Designing a minibinder against a UspA family protein

The target was a nucleotide-binding universal stress protein of the UspA family, from Microbacteriaceae. The site comprised a strand near its C-terminus, the adjoining loops and neighbouring helices. The binder was a 90-residue minibinder.

Target sequence: MNPDPDPTRVLVGVDGSASSVEALRYADGVSKALGRPLEVITTWVSPMSGGYYSRGEWPPEDDAQAAQRDAIATVFGDTPPPRLSARVVPGPAASTLIEESKTAGMLVLGSRGHGGFAGMMLGSVSSACAHHAHCPVLIVRGPAPDGAAASISAQQDAG

Starting binder: SEEEEEEEILKKLLKKLKKRFKNDPEIAKEFGDIKVEREDENTFSILVPKGGGISVELFFPYRSISKSPDEAVEAILAAMKAKLELREER

At the start, the binder's third strand paired through its backbone with the target's Val137, Ile139 and Arg141, while its fourth helix lay across the target's Tyr26, Val30 and Leu34. All structures and effects on binding described here were predicted by computer, and none was measured.

The first mutant, E57D with L86T, came out far behind the starting design in the prediction. In the binder's strand, Glu57 had paired with the target's Ile139 and formed a salt bridge with Arg141; in its helix, Leu86 had rested on the target's Tyr26. The mutant could not be placed reliably on the target, so the shorter acid and the smaller, more polar threonine could not be judged separately.

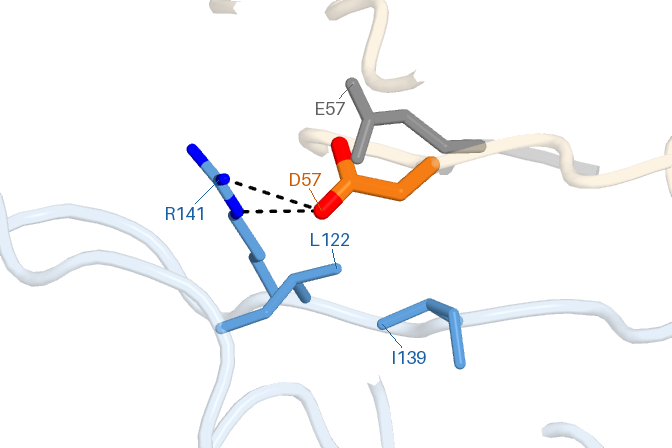
E57D near the target's Leu122, Ile139 and Arg141, with the old side chain gray, the new one orange and target residues blue. Throughout, dashed lines are the polar contacts of just the one model drawn; the text follows the consensus of the predictions, so the two can differ.

With V56A and E74R, the modelled interaction got much stronger. Ala56 in the strand kept valine's contacts with the target's Tyr26 and Leu138, perhaps fitting more easily between them. In the helix, Glu74 had grazed the target's Leu34, whereas Arg74 sat near its Arg36, normally an unfavorable pairing. However, the binder's Glu71 gained a salt bridge to that arginine. Neither edit could be credited alone, and both entered the running best.

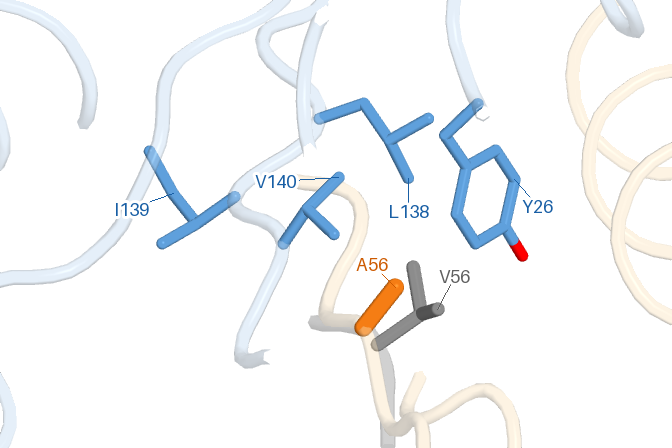
V56A with the target's Tyr26, Leu138, Ile139 and Val140.

Adding E57T, A75L and L77I put the design ahead in the prediction. Ala75 in the helix had hardly reached the target's Met106, but leucine packed against Leu34, Met106 and Pro136, plausibly filling a hydrophobic hollow. Thr57, a residue well suited to strands, kept the backbone bond to the target's Ile139, and position 77 made no lasting contact before or after. All three edits were carried forward.

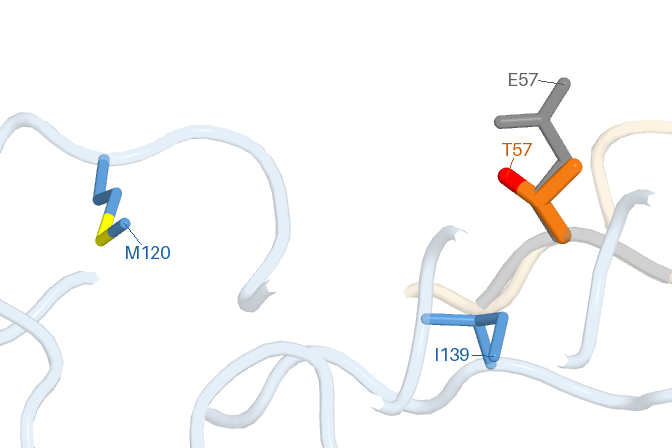
E57T beside the target's Met120 and Ile139.

F59V, A79L and A82V together weakened the modelled interaction. Val59 kept the strand's pairing with the target's Val137 but exchanged phenylalanine's packing on Ala130 and Ile139 for contact with Phe117. In the helix, Leu79 pressed on the target's Tyr26 and Leu138 in place of a backbone hydrogen bond to Tyr26, while Val82 touched the same residues as alanine. Lost aromatic packing or crowding under the helix may have been responsible.

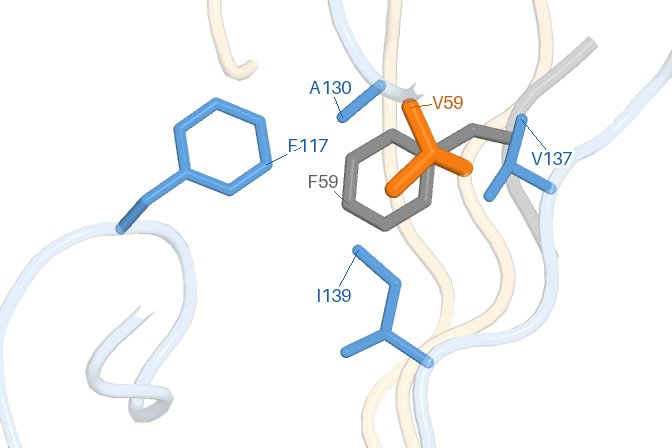
F59V among the target's Phe117, Ala130, Val137 and Ile139.

The mutant carrying F59M and A82N fell far behind in the prediction. Met59 still reached the target's Ala130 but not Ile139. Asn82 added a hydrogen bond to the backbone of the target's Tyr26, yet put a polar group into the close fit against Gly29 and Val30. The binder's Leu86 also lost contact with the target's Arg25. Both mutants that replaced Phe59 had enlarged Ala82 too, leaving their effects entangled.

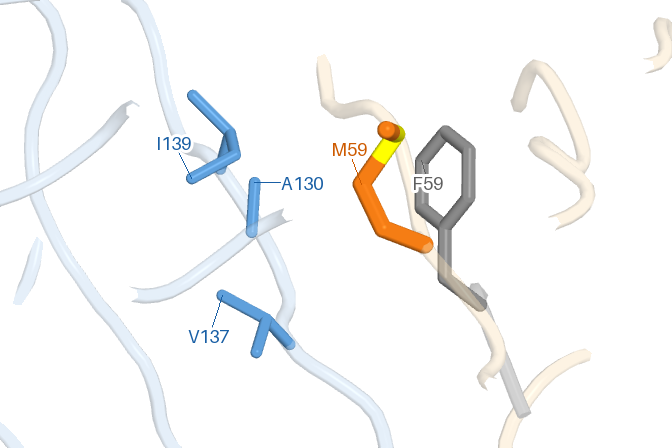
F59M with the target's Ala130, Val137 and Ile139.

I54G and F60L strengthened the modelled interaction and joined the running best. In the loop before the binder's strand, Ile54 had packed on the target's Tyr26 and Pro143, whereas glycine only brushed Arg141 through Pro143. Leu60 took over phenylalanine's contact with the target's Pro136. The contacts did not explain the gain.

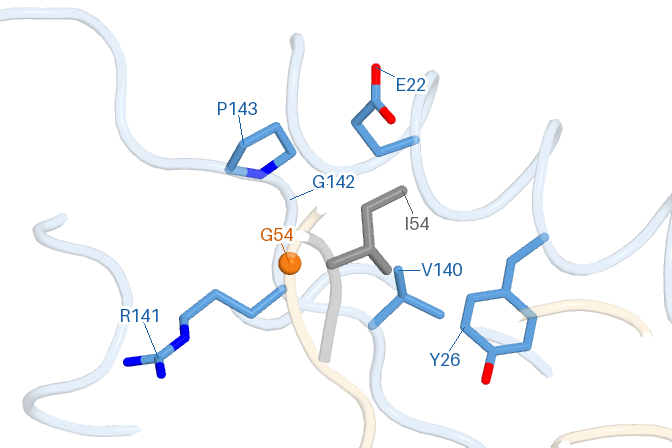
I54G near the target's Tyr26, Arg141, Gly142 and Pro143.

Next came S55M, T57Y and L86W, which left the design behind in the prediction. The larger strand residues kept their backbone bonds to the target's Arg141 and Ile139 without adding steady packing, and the binder's Ala56 lost the target's Leu138. Trp86 left leucine's place against the target's Arg25 and Tyr26 for Pro143, suggesting that it fitted that spot poorly.

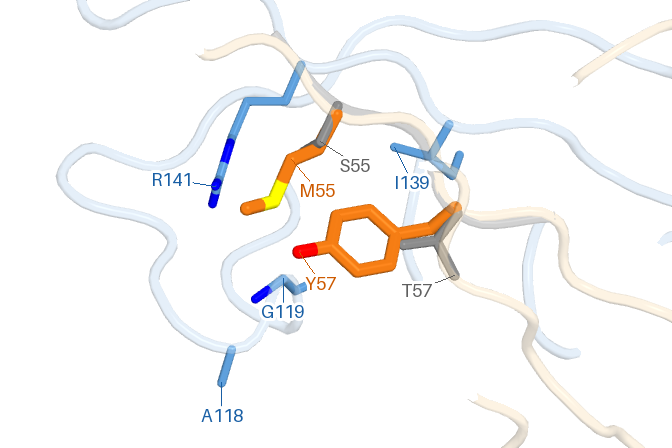
T57Y and S55M with the target's Ala118, Gly119, Ile139 and Arg141.

The modelled interaction got weaker with R63P and A79L. Position 63 had no persistent target contact either way, though proline could have disturbed the binder's third helix. Leu79 again packed on the target's Tyr26 and Leu138, while the binder's Leu75 lost the target's Leu34 and its Ala82 lost Tyr26. The extra bulk may have propped the fourth helix away.

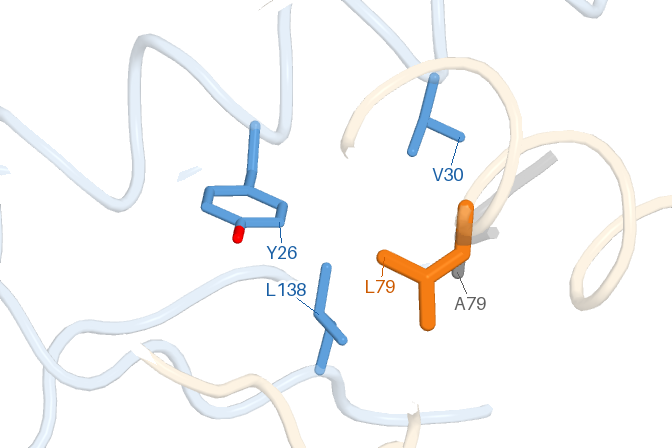
A79L against the target's Tyr26, Val30 and Leu138.

L86M with E89L left the prediction essentially unchanged. Methionine, flexible and similar in size to leucine, lay on the same target residues, Arg25 and Tyr26. Position 89, further along the helix, stayed clear of the interface. Neither edit was kept.

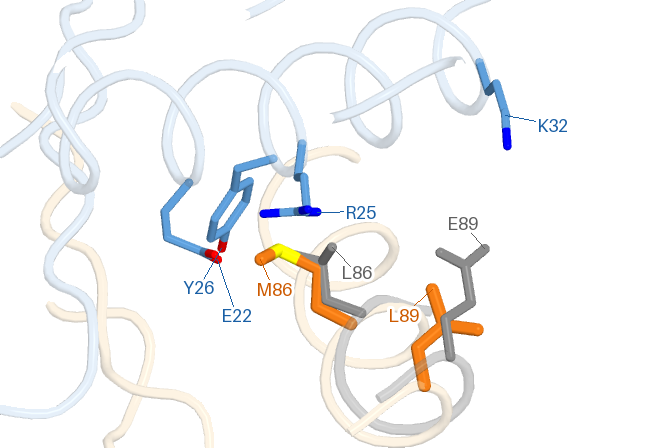
L86M and E89L near the target's Glu22, Arg25, Tyr26 and Lys32.

A mutant with T43V, E71D and K83M came out ahead in the prediction. In the binder's second strand, Val43 gave up threonine's faint contact with the target's Ala130 and His131. In the helix, Asp71 preserved the salt bridge to the target's Arg36, and Met83 replaced lysine on Tyr26, where an uncharged chain may suit the ring better. The binder's Ala79 gained packing on the target's Leu138, although several contacts with Tyr26 disappeared. This became the running best.

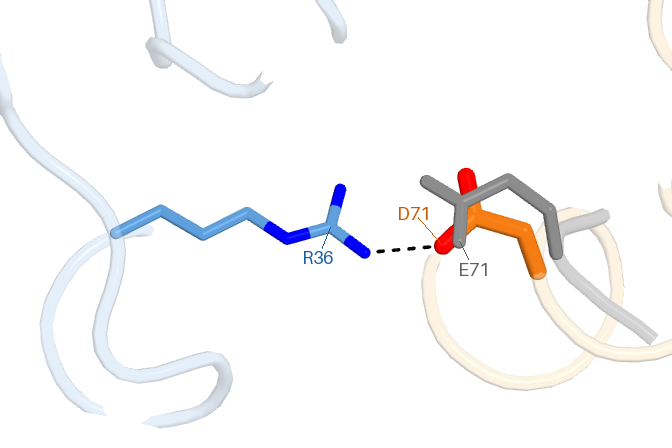
E71D beside the target's Arg36.

N42T, M83S and E85Q made the modelled interaction weaker. Thr42 lost asparagine's slight contact with the target's Ala130 and His131, and position 85 remained marginal near its Lys32. The clearest loss was at position 83, where serine scarcely reached the target's Tyr26. The binder's Ala56 and Ala82 regained that ring, apparently without compensating.

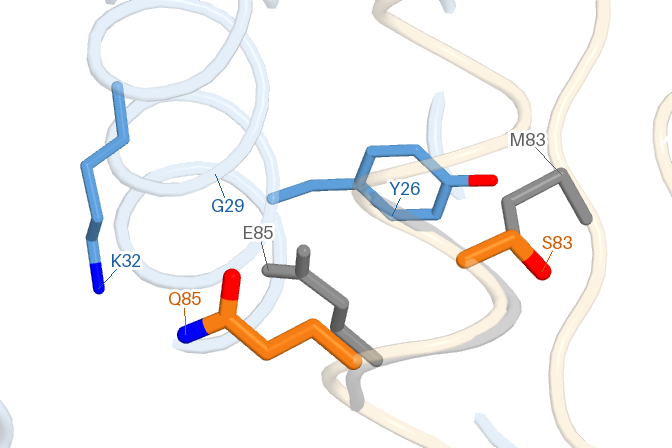
M83S and E85Q with the target's Tyr26, Gly29 and Lys32.

The pair S55F and T57W came out behind in the prediction. Both kept the strand's backbone bonds; Phe55 added packing on the target's Arg141, and Trp57 extended from Met120 to Leu122. Between them, however, the binder's Ala56 lost the target's Leu138 and Val140. As in the earlier mutant with bulk at both positions, the strand may have been seated less closely.

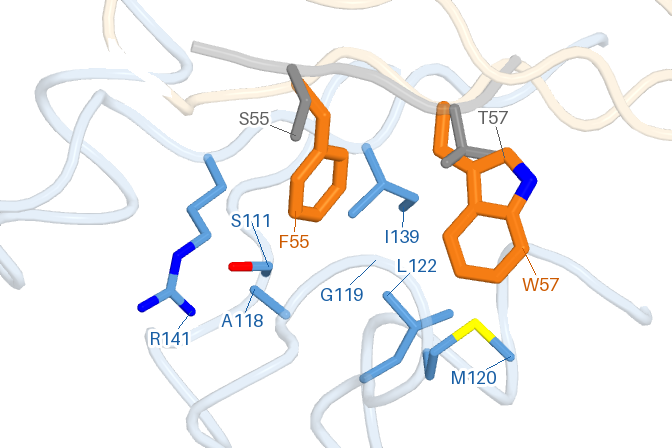
T57W and S55F near the target's Met120, Leu122, Ile139 and Arg141.

After D71N and L75F, the modelled interaction was much weaker. Neutral Asn71 lost the salt bridge to the target's Arg36. Phe75 kept the target's Met106 but left Pro136 for Val10, Leu34 and Gly105. The whole binder shifted, and its Pro61 came away from the target's Cys135 and Pro136. The missing charge, an oversized ring or both could have displaced it.

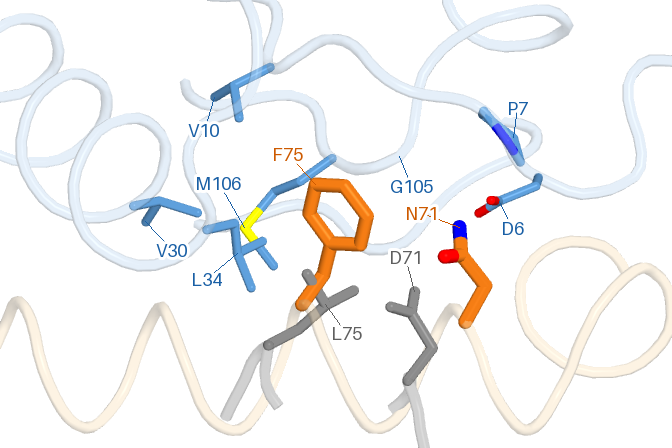
L75F and D71N with the target's Pro7, Val10, Leu34, Gly105 and Met106.

S55R, L58E and L60I, all in the pairing strand, sent the design far behind in the prediction. The binder moved, Arg55 lost serine's backbone bond to the target's Arg141, and Ile60 lost leucine's contact with Pro136. Glu58 still lay on the target's Leu138, placing a charge against a hydrophobic side chain, which was probably costly. Repulsion between the two arginines may have contributed.

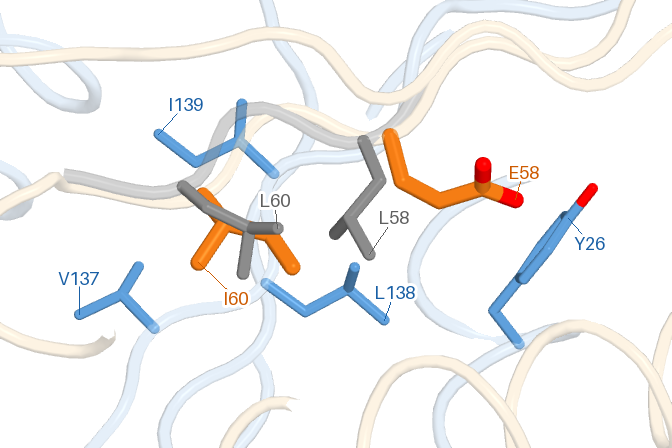
L58E and L60I near the target's Tyr26, Val137, Leu138 and Ile139, with the old binder laid onto the new pose.

With E39Y, G54W and A79S, the prediction stayed about level. Tyr39 in the binder's first strand turned a glancing contact into packing on the target's Ala130 and His131, with a hydrogen bond to the latter. Trp54 spread from the target's Glu22, Arg25 and Tyr26 to Pro143, and Ser79 kept Leu138 while forming a backbone hydrogen bond to Tyr26. The binder's Arg90 lost its salt bridge to the target's Glu22. The added contacts brought no net gain, and the edits were dropped.

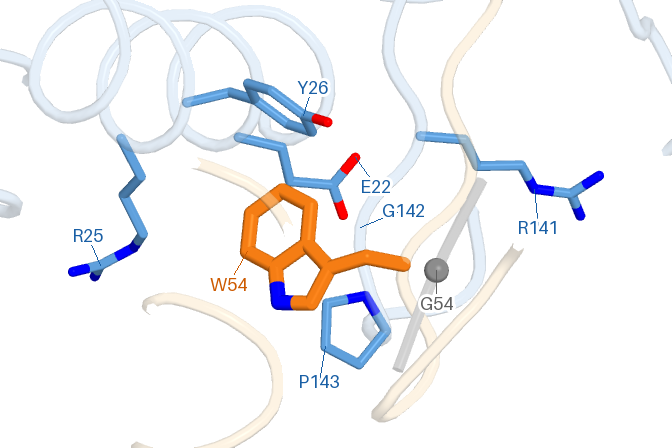
G54W among the target's Glu22, Arg25, Tyr26, Arg141 and Pro143.

R74W and L86Y weakened the modelled interaction. Trp74 removed the like-charge pairing with the target's Arg36 but only skimmed Leu34. Tyr86 kept leucine's packing on the target's Arg25 and Tyr26 and added a hydrogen bond to Glu22. These seemingly helpful changes left the setback unexplained.

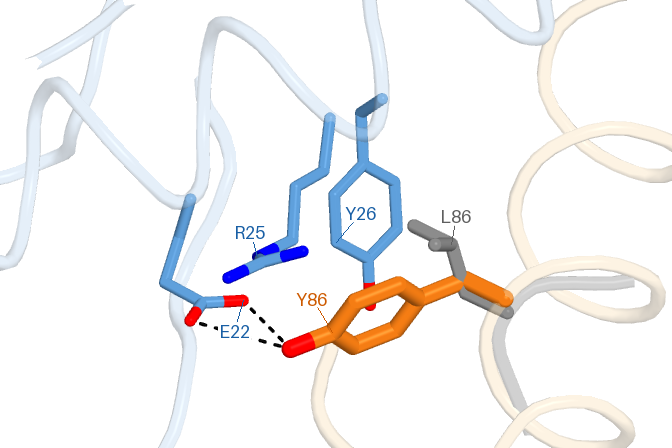
L86Y with the target's Glu22, Arg25 and Tyr26.

The best design overall carried T43V, I54G, V56A, E57T, F60L, E71D, E74R, A75L, L77I and K83M. It came out far ahead of the start in the prediction, with a confidently modelled interface.

Best binder: SEEEEEEEILKKLLKKLKKRFKNDPEIAKEFGDIKVEREDENVFSILVPKGGGGSATLFLPYRSISKSPDDAVRLIIAAMKAMLELREER

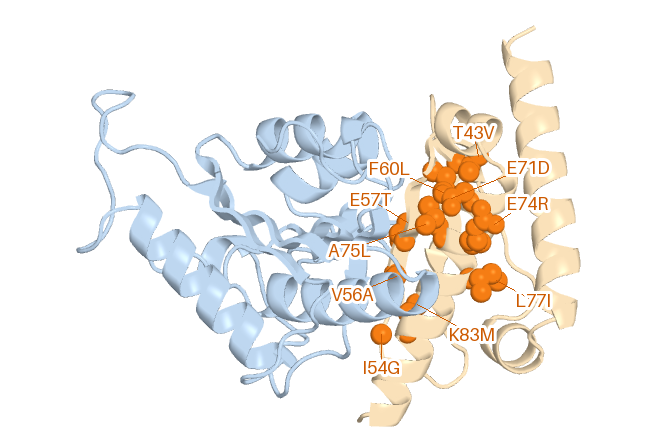
The final complex, with the target pale blue, the binder pale orange and side chains that differ from the start as orange spheres.

Although edits were always tested in groups, the predictions favored a consistent arrangement. Binder positions 55, 57 and 59 paired through the backbone with the target's Arg141, Ile139 and Val137. This strand did best with small residues at 55 to 57, phenylalanine at 59 against the target's Met120, Ala130 and Ile139, and leucines at 58 and 60 against its Leu138 and Pro136.

Along the binder's helix, the predictions favored an acid at 71 for the target's Arg36, leucine at 75 for its Met106 and Pro136, small residues at 79 and 82, and methionine at 83 with leucine or methionine at 86 over its Tyr26. They disfavored mutants with bulky side chains at both 55 and 57, a charge at 58, a ring at 75 or 86, or leucine at 79. Extra contacts alone did not reliably improve predicted binding.